# A nanobody against a phage tail assembly protein

The target is a phage tail assembly protein from Acidaminococcus, or possibly one domain of it. Its site is mostly helical, with adjoining loops, and combines basic side chains, a hydrophobic patch and accessible backbone.

Target sequence: MAKKELDTVQNSAAEVEENVVVLHKPLADGTDKLVLDFERINGRTLISCEKQARKLDPAITVLALSQVYQALVAGAATNLKYDEVLNLSGKDFTALCLKAQGFLLQ

Starting nanobody: QVQLVESGGGLVQPGGRLRLSCAASGFTFDRGEMQWYRQSPGTERELVAAILLSFDFTDYGDSVKGRFTISRDNAKTTVYLEMNSLKPEDTATYYCSAWEQGKEYWGRGTQVTVSS

Structure prediction before any mutation:
């Protein structure tokens, strides 16, 4: 109730496209936006990303909060290879991970 | 529309090899995941292999690991299953699948029979 009304005011002032990351540093091919197509991601894809994330970081405890996992899930929704995700600027990498986090936690 | 068409099945002797193809159309071939499944009569479908198209990360069912290889050719929008050291237990109908726009799509399947 009150929470929803406060969210409405903030959303009206800062409405942002949900599954798009506007890149601070364009990719080598000139791409300046990443569209994350989460409609291509199902449970099997998430399990596949988990397997890869645990190879990269065996110490993961809370999967949905792991930036490695978030980066893999987000990358699976784009055409970026993992090295390309890691080579994003820090701001762009974080923005990408946050989109994946939002998808995972809804 | 999304279409998946498998080919390359056939009859082969134990120890033989086959390469299956899954021609895909109707979606972008640079994200998401594609899989090969198989099913024998009276059993449930089982995952054989999967590939994350963004990363080329691959995964395999335990019974085929080391013998089968999934790969892809983006120019042909095709996923392959290279099957080596085939065993009678590999006899099944093989299907490829993909997830697009919140829906699961399947090909019609291709029969692989391993028999002496």
């Amino acid at each position: 109730m009150a929470k929803k009304e406060l969210d409405t005011v903030q959303n009206s002032a800062a409405e942002v496209e949900e599954n798009v990351v506007v890149l601070h540093k364009p990719l080598a091919d000139g791409t300046d936006k990443l569209v994350l197509d989460f409609e291509r991601i199902n449970g099997r894809t998430l399990i596949s990303c988990e397997k890869q994330a645990r190879k990269l970081d065996p110490a993961i405890t809370v999967l949905a909060l792991s930036q490695v996992y978030q980066a893999l899930v987000a990358g699976a929704a784009t055409n970026l290879k993992y090295d390309e995700v890691l080579n994003l600027s820090g701001k762009d990498f974080t923005a990408l991970c946050l989109k994946a986090q939002g998808f995972l936690l809804q | 529309q999304v279409q998946l068409v498998e080919s390359g099945g056939g009859l082969v002797q134990p120890g033989g090899r086959l390469r299956l193809s899954c021609a895909a159309s109707g979606f972008t071939f640079d994200r998401g995941e594609m899989q090969w499944y198989r099913q024998s009569p009276g059993t449930e479908r089982e995952l054989v292999a999967a590939i994350l198209l963004s990363f080329d990360f691959t995964d395999y069912g335990d019974s085929v690991k080391g013998r089968f290889t999934i790969s892809r050719d983006n120019a042909k929008t095709t996923v392959y299953l290279e099957m080596n050291s085939l065993k009678p237990e590999d006899t099944a109908t093989y299907y490829c699948s993909a997830w697009e726009q919140g829906k699961e799509y399947w090909g019609r399947g291709t029969q692989v029979t391993v028999s002496s």

All structures and changes in binding described here come from computer prediction, with nothing measured in the lab. Residues are numbered sequentially along each chain rather than by an antibody scheme. Every swap is made in the binder, on the best design so far.

## Charged and hydrophobic contacts across the loops

Is the complex predicted to be more or less stable with E100K? Far less stable. In CDR3, the binder's Glu100 forms a salt bridge with target Arg40. Lysine reverses the charge, probably turning attraction into repulsion, and the variant has no reliably modelled position on the target.

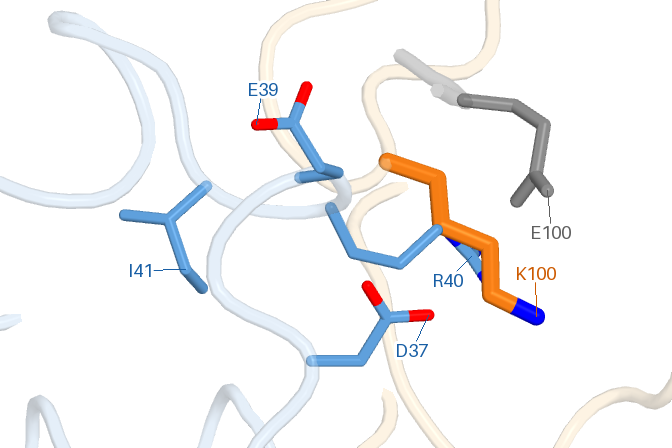
E100K overlaid on the earlier pose, with the old side chain gray, the new one orange, and target Asp37, Glu39 and Arg40 blue. These views use one predicted model apiece and draw its polar contacts as dashes; only those that persist from model to model count as bonds in the text.

Is the variant with E33F and F57Y expected to outperform the starting design at binding? No, it falls far short. CDR1's Glu33 hydrogen-bonds to target Thr45 and Ser48, while CDR2's Phe57 rests against target Gln52. Phenylalanine cannot replace those bonds, but either swap could be responsible.

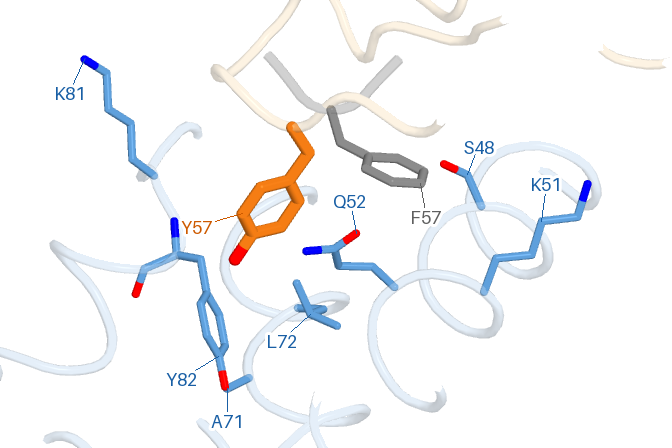
F57Y beside target Gln52, Leu72 and Tyr82.

Does L52M leave predicted binding unchanged? No, it goes down. Leu52 in CDR2 fits against target Ser48 and Cys49. Methionine is also hydrophobic, so leucine's compact, branched shape may matter, though the new contacts are uncertain.

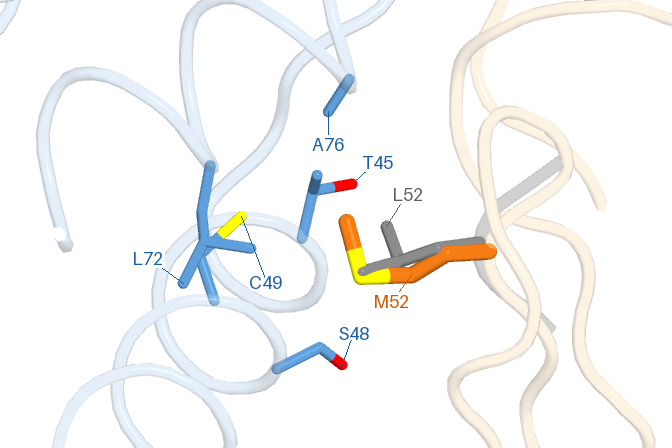
L52M near target Thr45, Ser48 and Cys49.

Compared with the starting design, does L52D improve predicted binding? No, it declines sharply. Aspartate puts a charge where leucine meets target Ser48 and Cys49, and shielding that charge from water is probably costly.

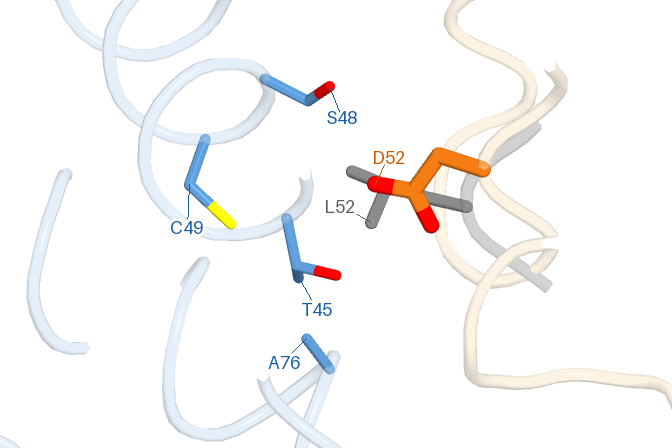
L52D near target Ser48, Cys49 and Ala76.

Do F27Y and R31L together help or harm predicted binding? They harm it greatly. Both CDR1 residues touch target Arg40, and binder Arg31 also hydrogen-bonds to the target backbone at Val35 and Ala77. Leucine's side chain cannot make those bonds, although this trial alone cannot separate the swaps.

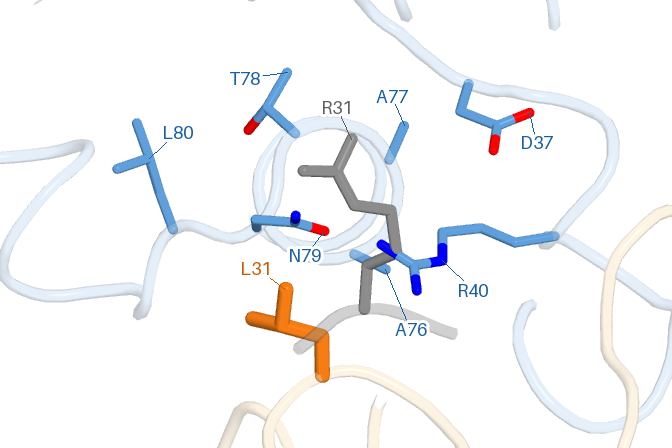
R31L beside target Asp37, Arg40 and Ala77.

Would G102R make the modelled complex more or less stable? Less stable. Gly102 in CDR3 bonds through its backbone to target Glu39. Arginine might seem a good partner for that acid, but its bulk may disturb the close approach that glycine allows.

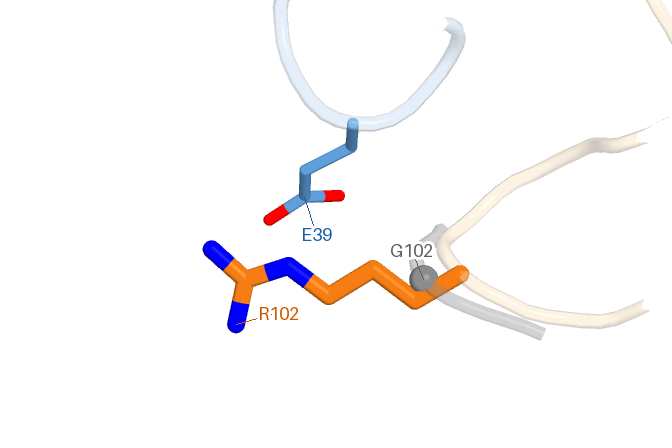
G102R next to target Glu39.

Does the variant with R31P and F57Y outperform the starting design in predicted binding? No, it does far worse. Proline removes binder Arg31's hydrogen-bonding side chain and constrains CDR1, while tyrosine adds a hydroxyl to the ring beside target Gln52. Their separate effects are unresolved.

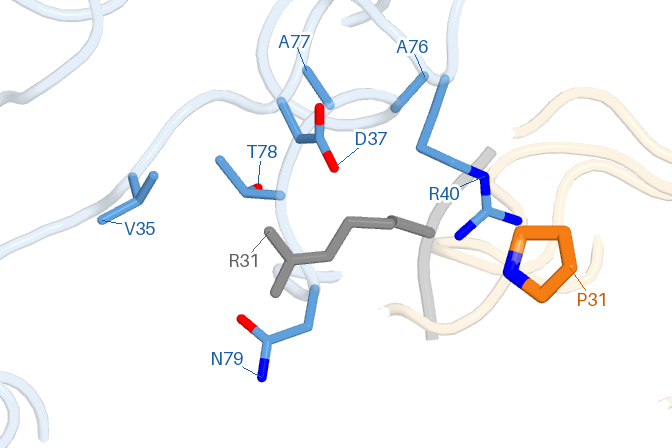
R31P overlaid on the earlier pose, near target Val35, Arg40 and Ala77.

Is binding expected to stay the same with E100W? No, it drops steeply. Tryptophan could in principle stack against target Arg40, but it cannot form glutamate's salt bridge. Together with the lysine result, this suggests that the negative charge matters.

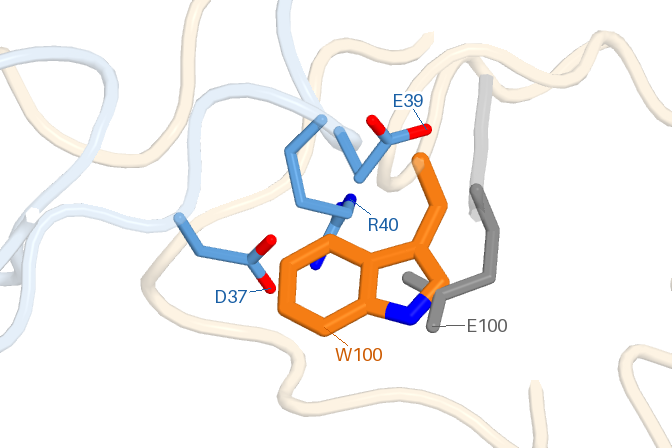
E100W overlaid on the earlier pose, near target Asp37, Glu39 and Arg40.

## The aromatic contacts

Against the starting design, does F27Y alone improve predicted binding? Yes, and it is carried forward. The ring still lies against target Arg40 and now hydrogen-bonds to it, a plausible source of the gain. Nearby contacts also shift, with binder Phe55 reaching target Val85. This points to R31L as the harmful swap in the earlier pair.

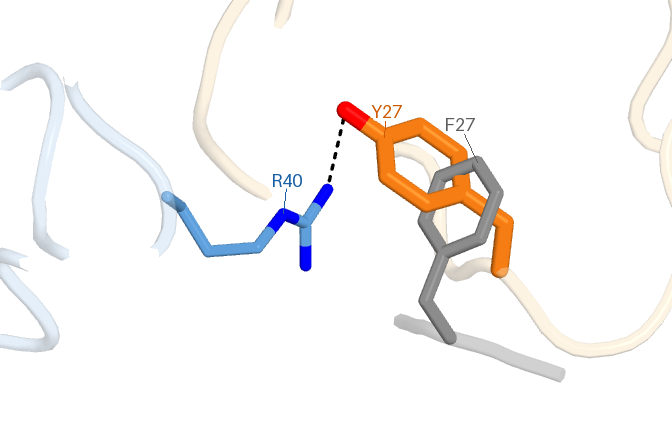
F27Y beside target Arg40.

Does F57M help or harm predicted binding? It harms it greatly. Binder Phe57 now touches target Gln52, Leu72 and Tyr82. Flexible methionine probably covers that surface less well than a flat ring, though the variant cannot be placed with confidence.

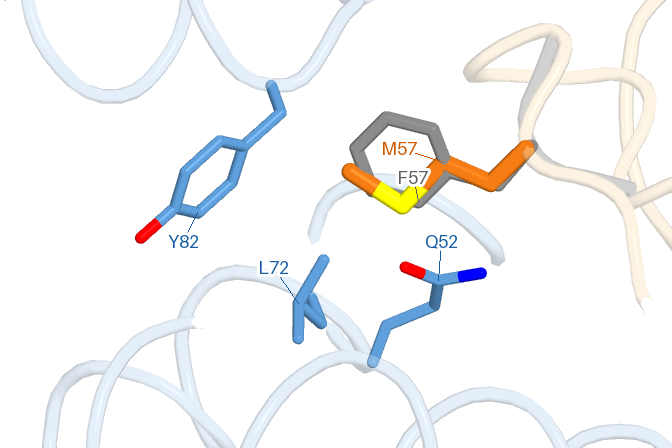
F57M among target Gln52, Leu72 and Tyr82.

With F55Y and W99Y, is the complex predicted to be more or less stable? More stable, and both swaps are carried forward. In CDR2, Tyr55 stays against target Leu72, Gly75 and Tyr82, loses target Val85, and adds hydrogen bonds to the helix backbone. In CDR3, Tyr99 gives up tryptophan's bond to the backbone of target Glu39 but lies along target Glu39 to Asn42. Binder Asp30 gains a salt bridge to target Arg40, while binder Tyr27 loses its hydrogen bond there. This trial cannot credit either swap alone.

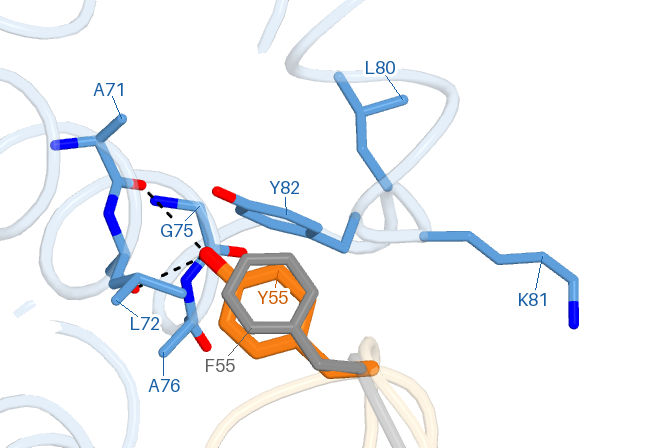
F55Y among target Ala71, Leu72, Gly75, Ala76 and Tyr82.

## CDR1 and the target backbone

Is the variant with R31Q and G32R expected to bind better than the best design so far? No, far worse. Glutamine lacks the charge and reach of binder Arg31. Binder Gly32 bonds backbone to backbone with target Ala76, where an arginine may not fit. Either change could explain the loss.

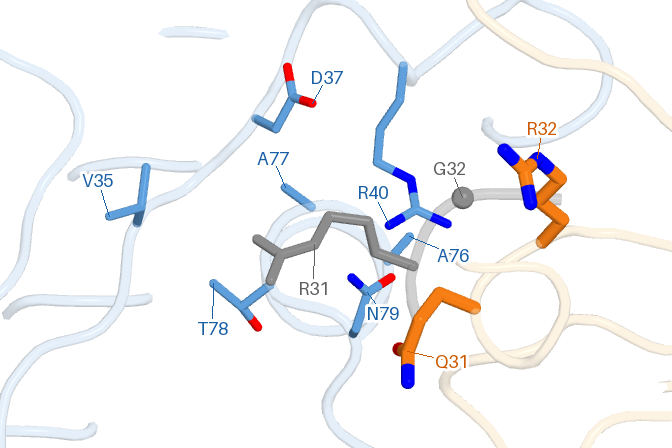
R31Q and G32R near target Val35, Arg40, Ala76 and Ala77.

Does R31P alone leave predicted binding unchanged? No, it falls sharply, so proline is damaging even without F57Y. Likely causes are the loss of arginine's bonds to target Val35 and Ala77 and a distorted loop.

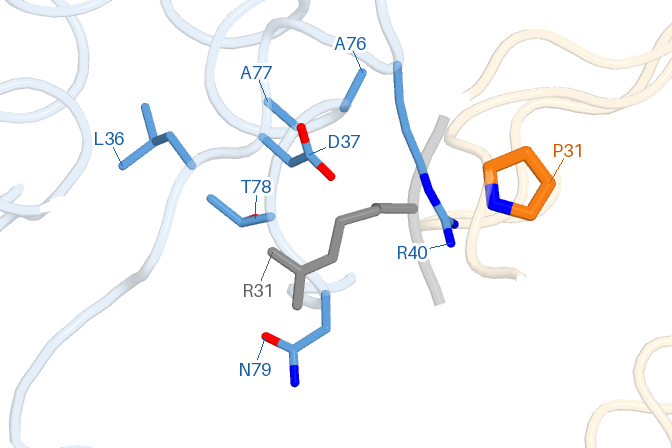
R31P overlaid on the earlier pose, near target Asp37, Arg40 and Ala77.

Compared with the best design so far, does E33Y improve predicted binding? No, it declines greatly. Binder Glu33 hydrogen-bonds to target Thr45 and Ser48. Tyrosine has a hydroxyl, but its bulky ring probably cannot reproduce the carboxylate's geometry.

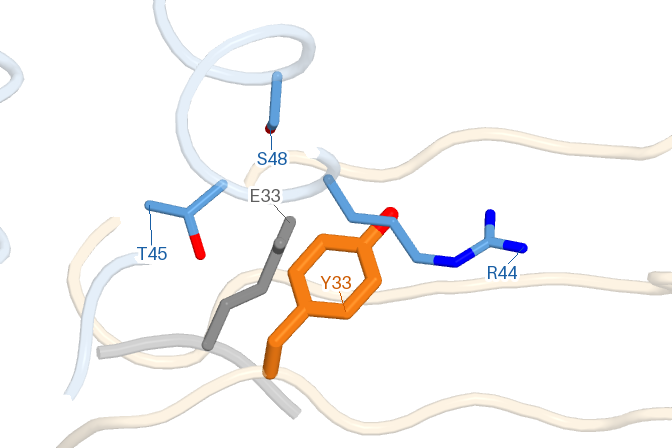
E33Y beside target Arg44, Thr45 and Ser48.

## CDR2 and its neighbouring loops

Do Y27F and F57Y together help or harm predicted binding? They harm it greatly. Binder Phe27 still touches target Arg40, but binder Tyr57 keeps only target Gln52, losing Leu72 and Tyr82. The salt bridge from binder Asp30 also disappears. The hydroxyl at 57 may suit the hydrophobic patch poorly, though undoing the earlier gain at 27 could contribute.

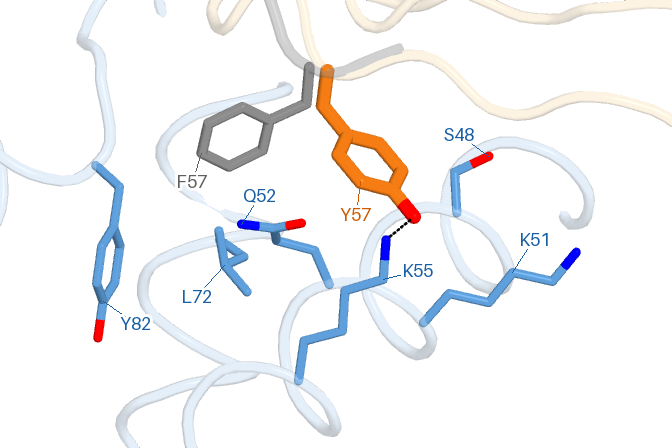
F57Y near target Gln52, Lys55, Leu72 and Tyr82.

Would Y55F with E100Y make the modelled complex more or less stable? Far less stable. The pair removes both the hydroxyl of binder Tyr55 and the charge that binder Glu100 offers target Arg40. Earlier swaps at 100 make the lost charge the stronger suspect.

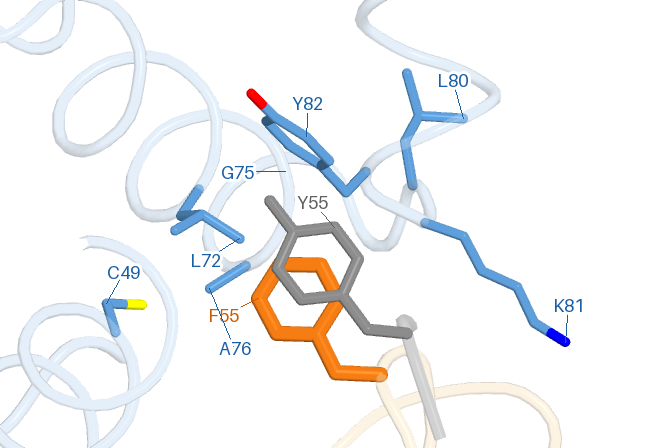
Y55F beside target Leu72, Gly75 and Tyr82.

Does Y55F alone outperform the best design so far in predicted binding? Yes, and it is kept. Binder Phe55 gives up the hydrogen bonds to the target helix and regains target Val85. Binder Ser54 gains a bond to the backbone of target Thr78, and binder Asp59 a salt bridge to target Lys55. Burying the hydroxyl may have cost more than its bonds repaid. The result points to W99Y as the useful half of its pair, and to E100Y as the cause of the preceding loss.

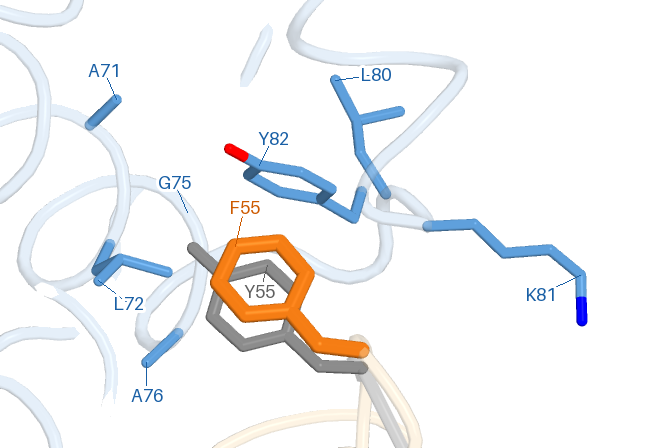
Y55F among target Ala71, Leu72, Gly75 and Tyr82.

Is binding expected to stay the same with R31P and E33F? No, it drops steeply. These swaps remove CDR1 side chains that bond to target Val35, Ala77, Thr45 and Ser48. No dependable arrangement emerges, in keeping with earlier trials at both positions.

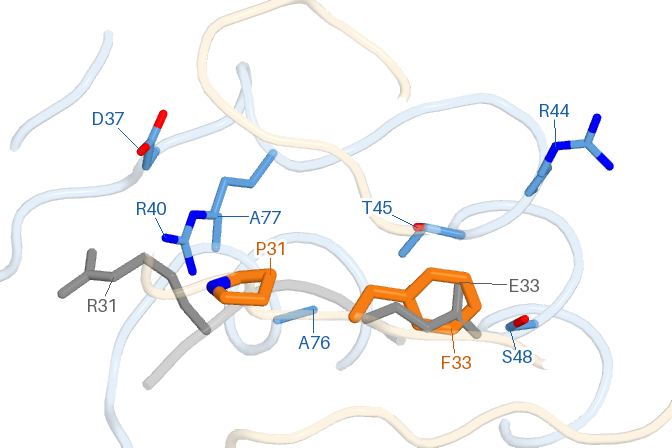
R31P and E33F overlaid on the earlier pose, near target Arg40, Thr45, Ser48 and Ala77.

Against the best design so far, do F29L and D59L improve predicted binding? Yes, and both are kept. In CDR2, Leu59 trades salt bridges with target Lys51 and Lys55 for close contact with target Ser48 and Lys51, perhaps using the lysine's hydrocarbon stem. CDR1 position 29 has no steady target contact before or after, but may influence the loop's shape. Binder Arg31 exchanges its bonds to the backbone of target Val35 and Ala77 for a salt bridge with target Asp37. Neither swap can take the credit alone.

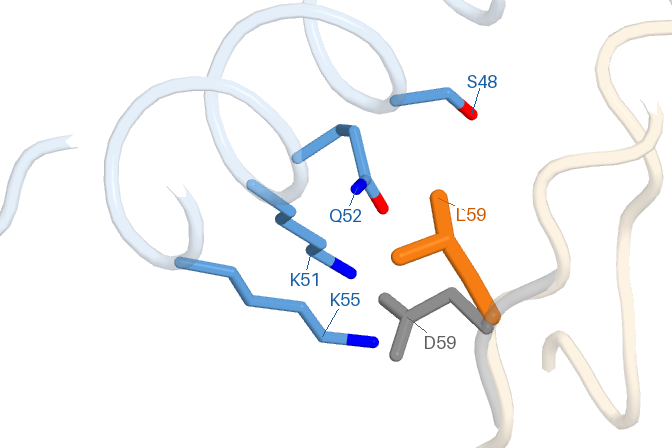
D59L beside target Ser48, Lys51, Gln52 and Lys55.

## The whole interface

The best design overall carries F27Y, F29L, D59L and W99Y. It is predicted to bind far better than the starting nanobody, with a confidently modelled interface.

Final sequence: QVQLVESGGGLVQPGGRLRLSCAASGYTLDRGEMQWYRQSPGTERELVAAILLSFDFTLYGDSVKGRFTISRDNAKTTVYLEMNSLKPEDTATYYCSAYEQGKEYWGRGTQVTVSS

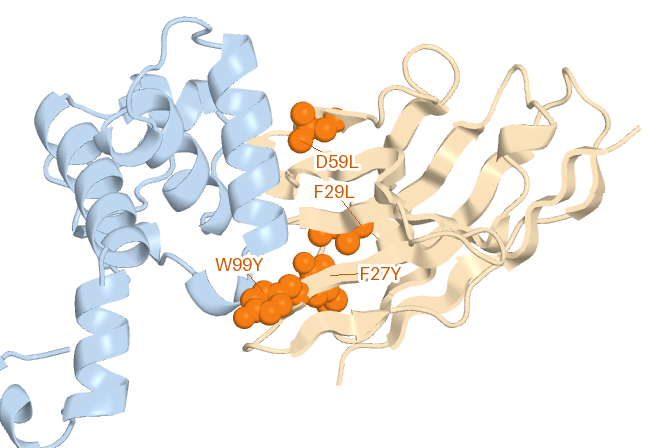
The final complex, with the target pale blue, the binder pale orange and the side chains changed from the start as orange spheres.

The predictions favor a binder that surrounds target Arg40 with tyrosines at 27 and 99 and acids at 30 and 100. In CDR1, they favor keeping the long, charged Arg31 and the hydrogen-bonding Glu33. Glycine suits the backbone contact at binder position 102, and possibly at 32. Along the target helices, CDR2 does best with hydrophobic side chains: Leu52, Phe55, Phe57 and, when paired with Leu29 in CDR1, Leu59.

The predictions argue against removing the binder's charge at 100, shortening or constraining 31, placing rings at 33, or putting methionine or a charge at 52. They also disfavor a hydroxyl at 55, even though it adds hydrogen bonds, and possibly one at 57.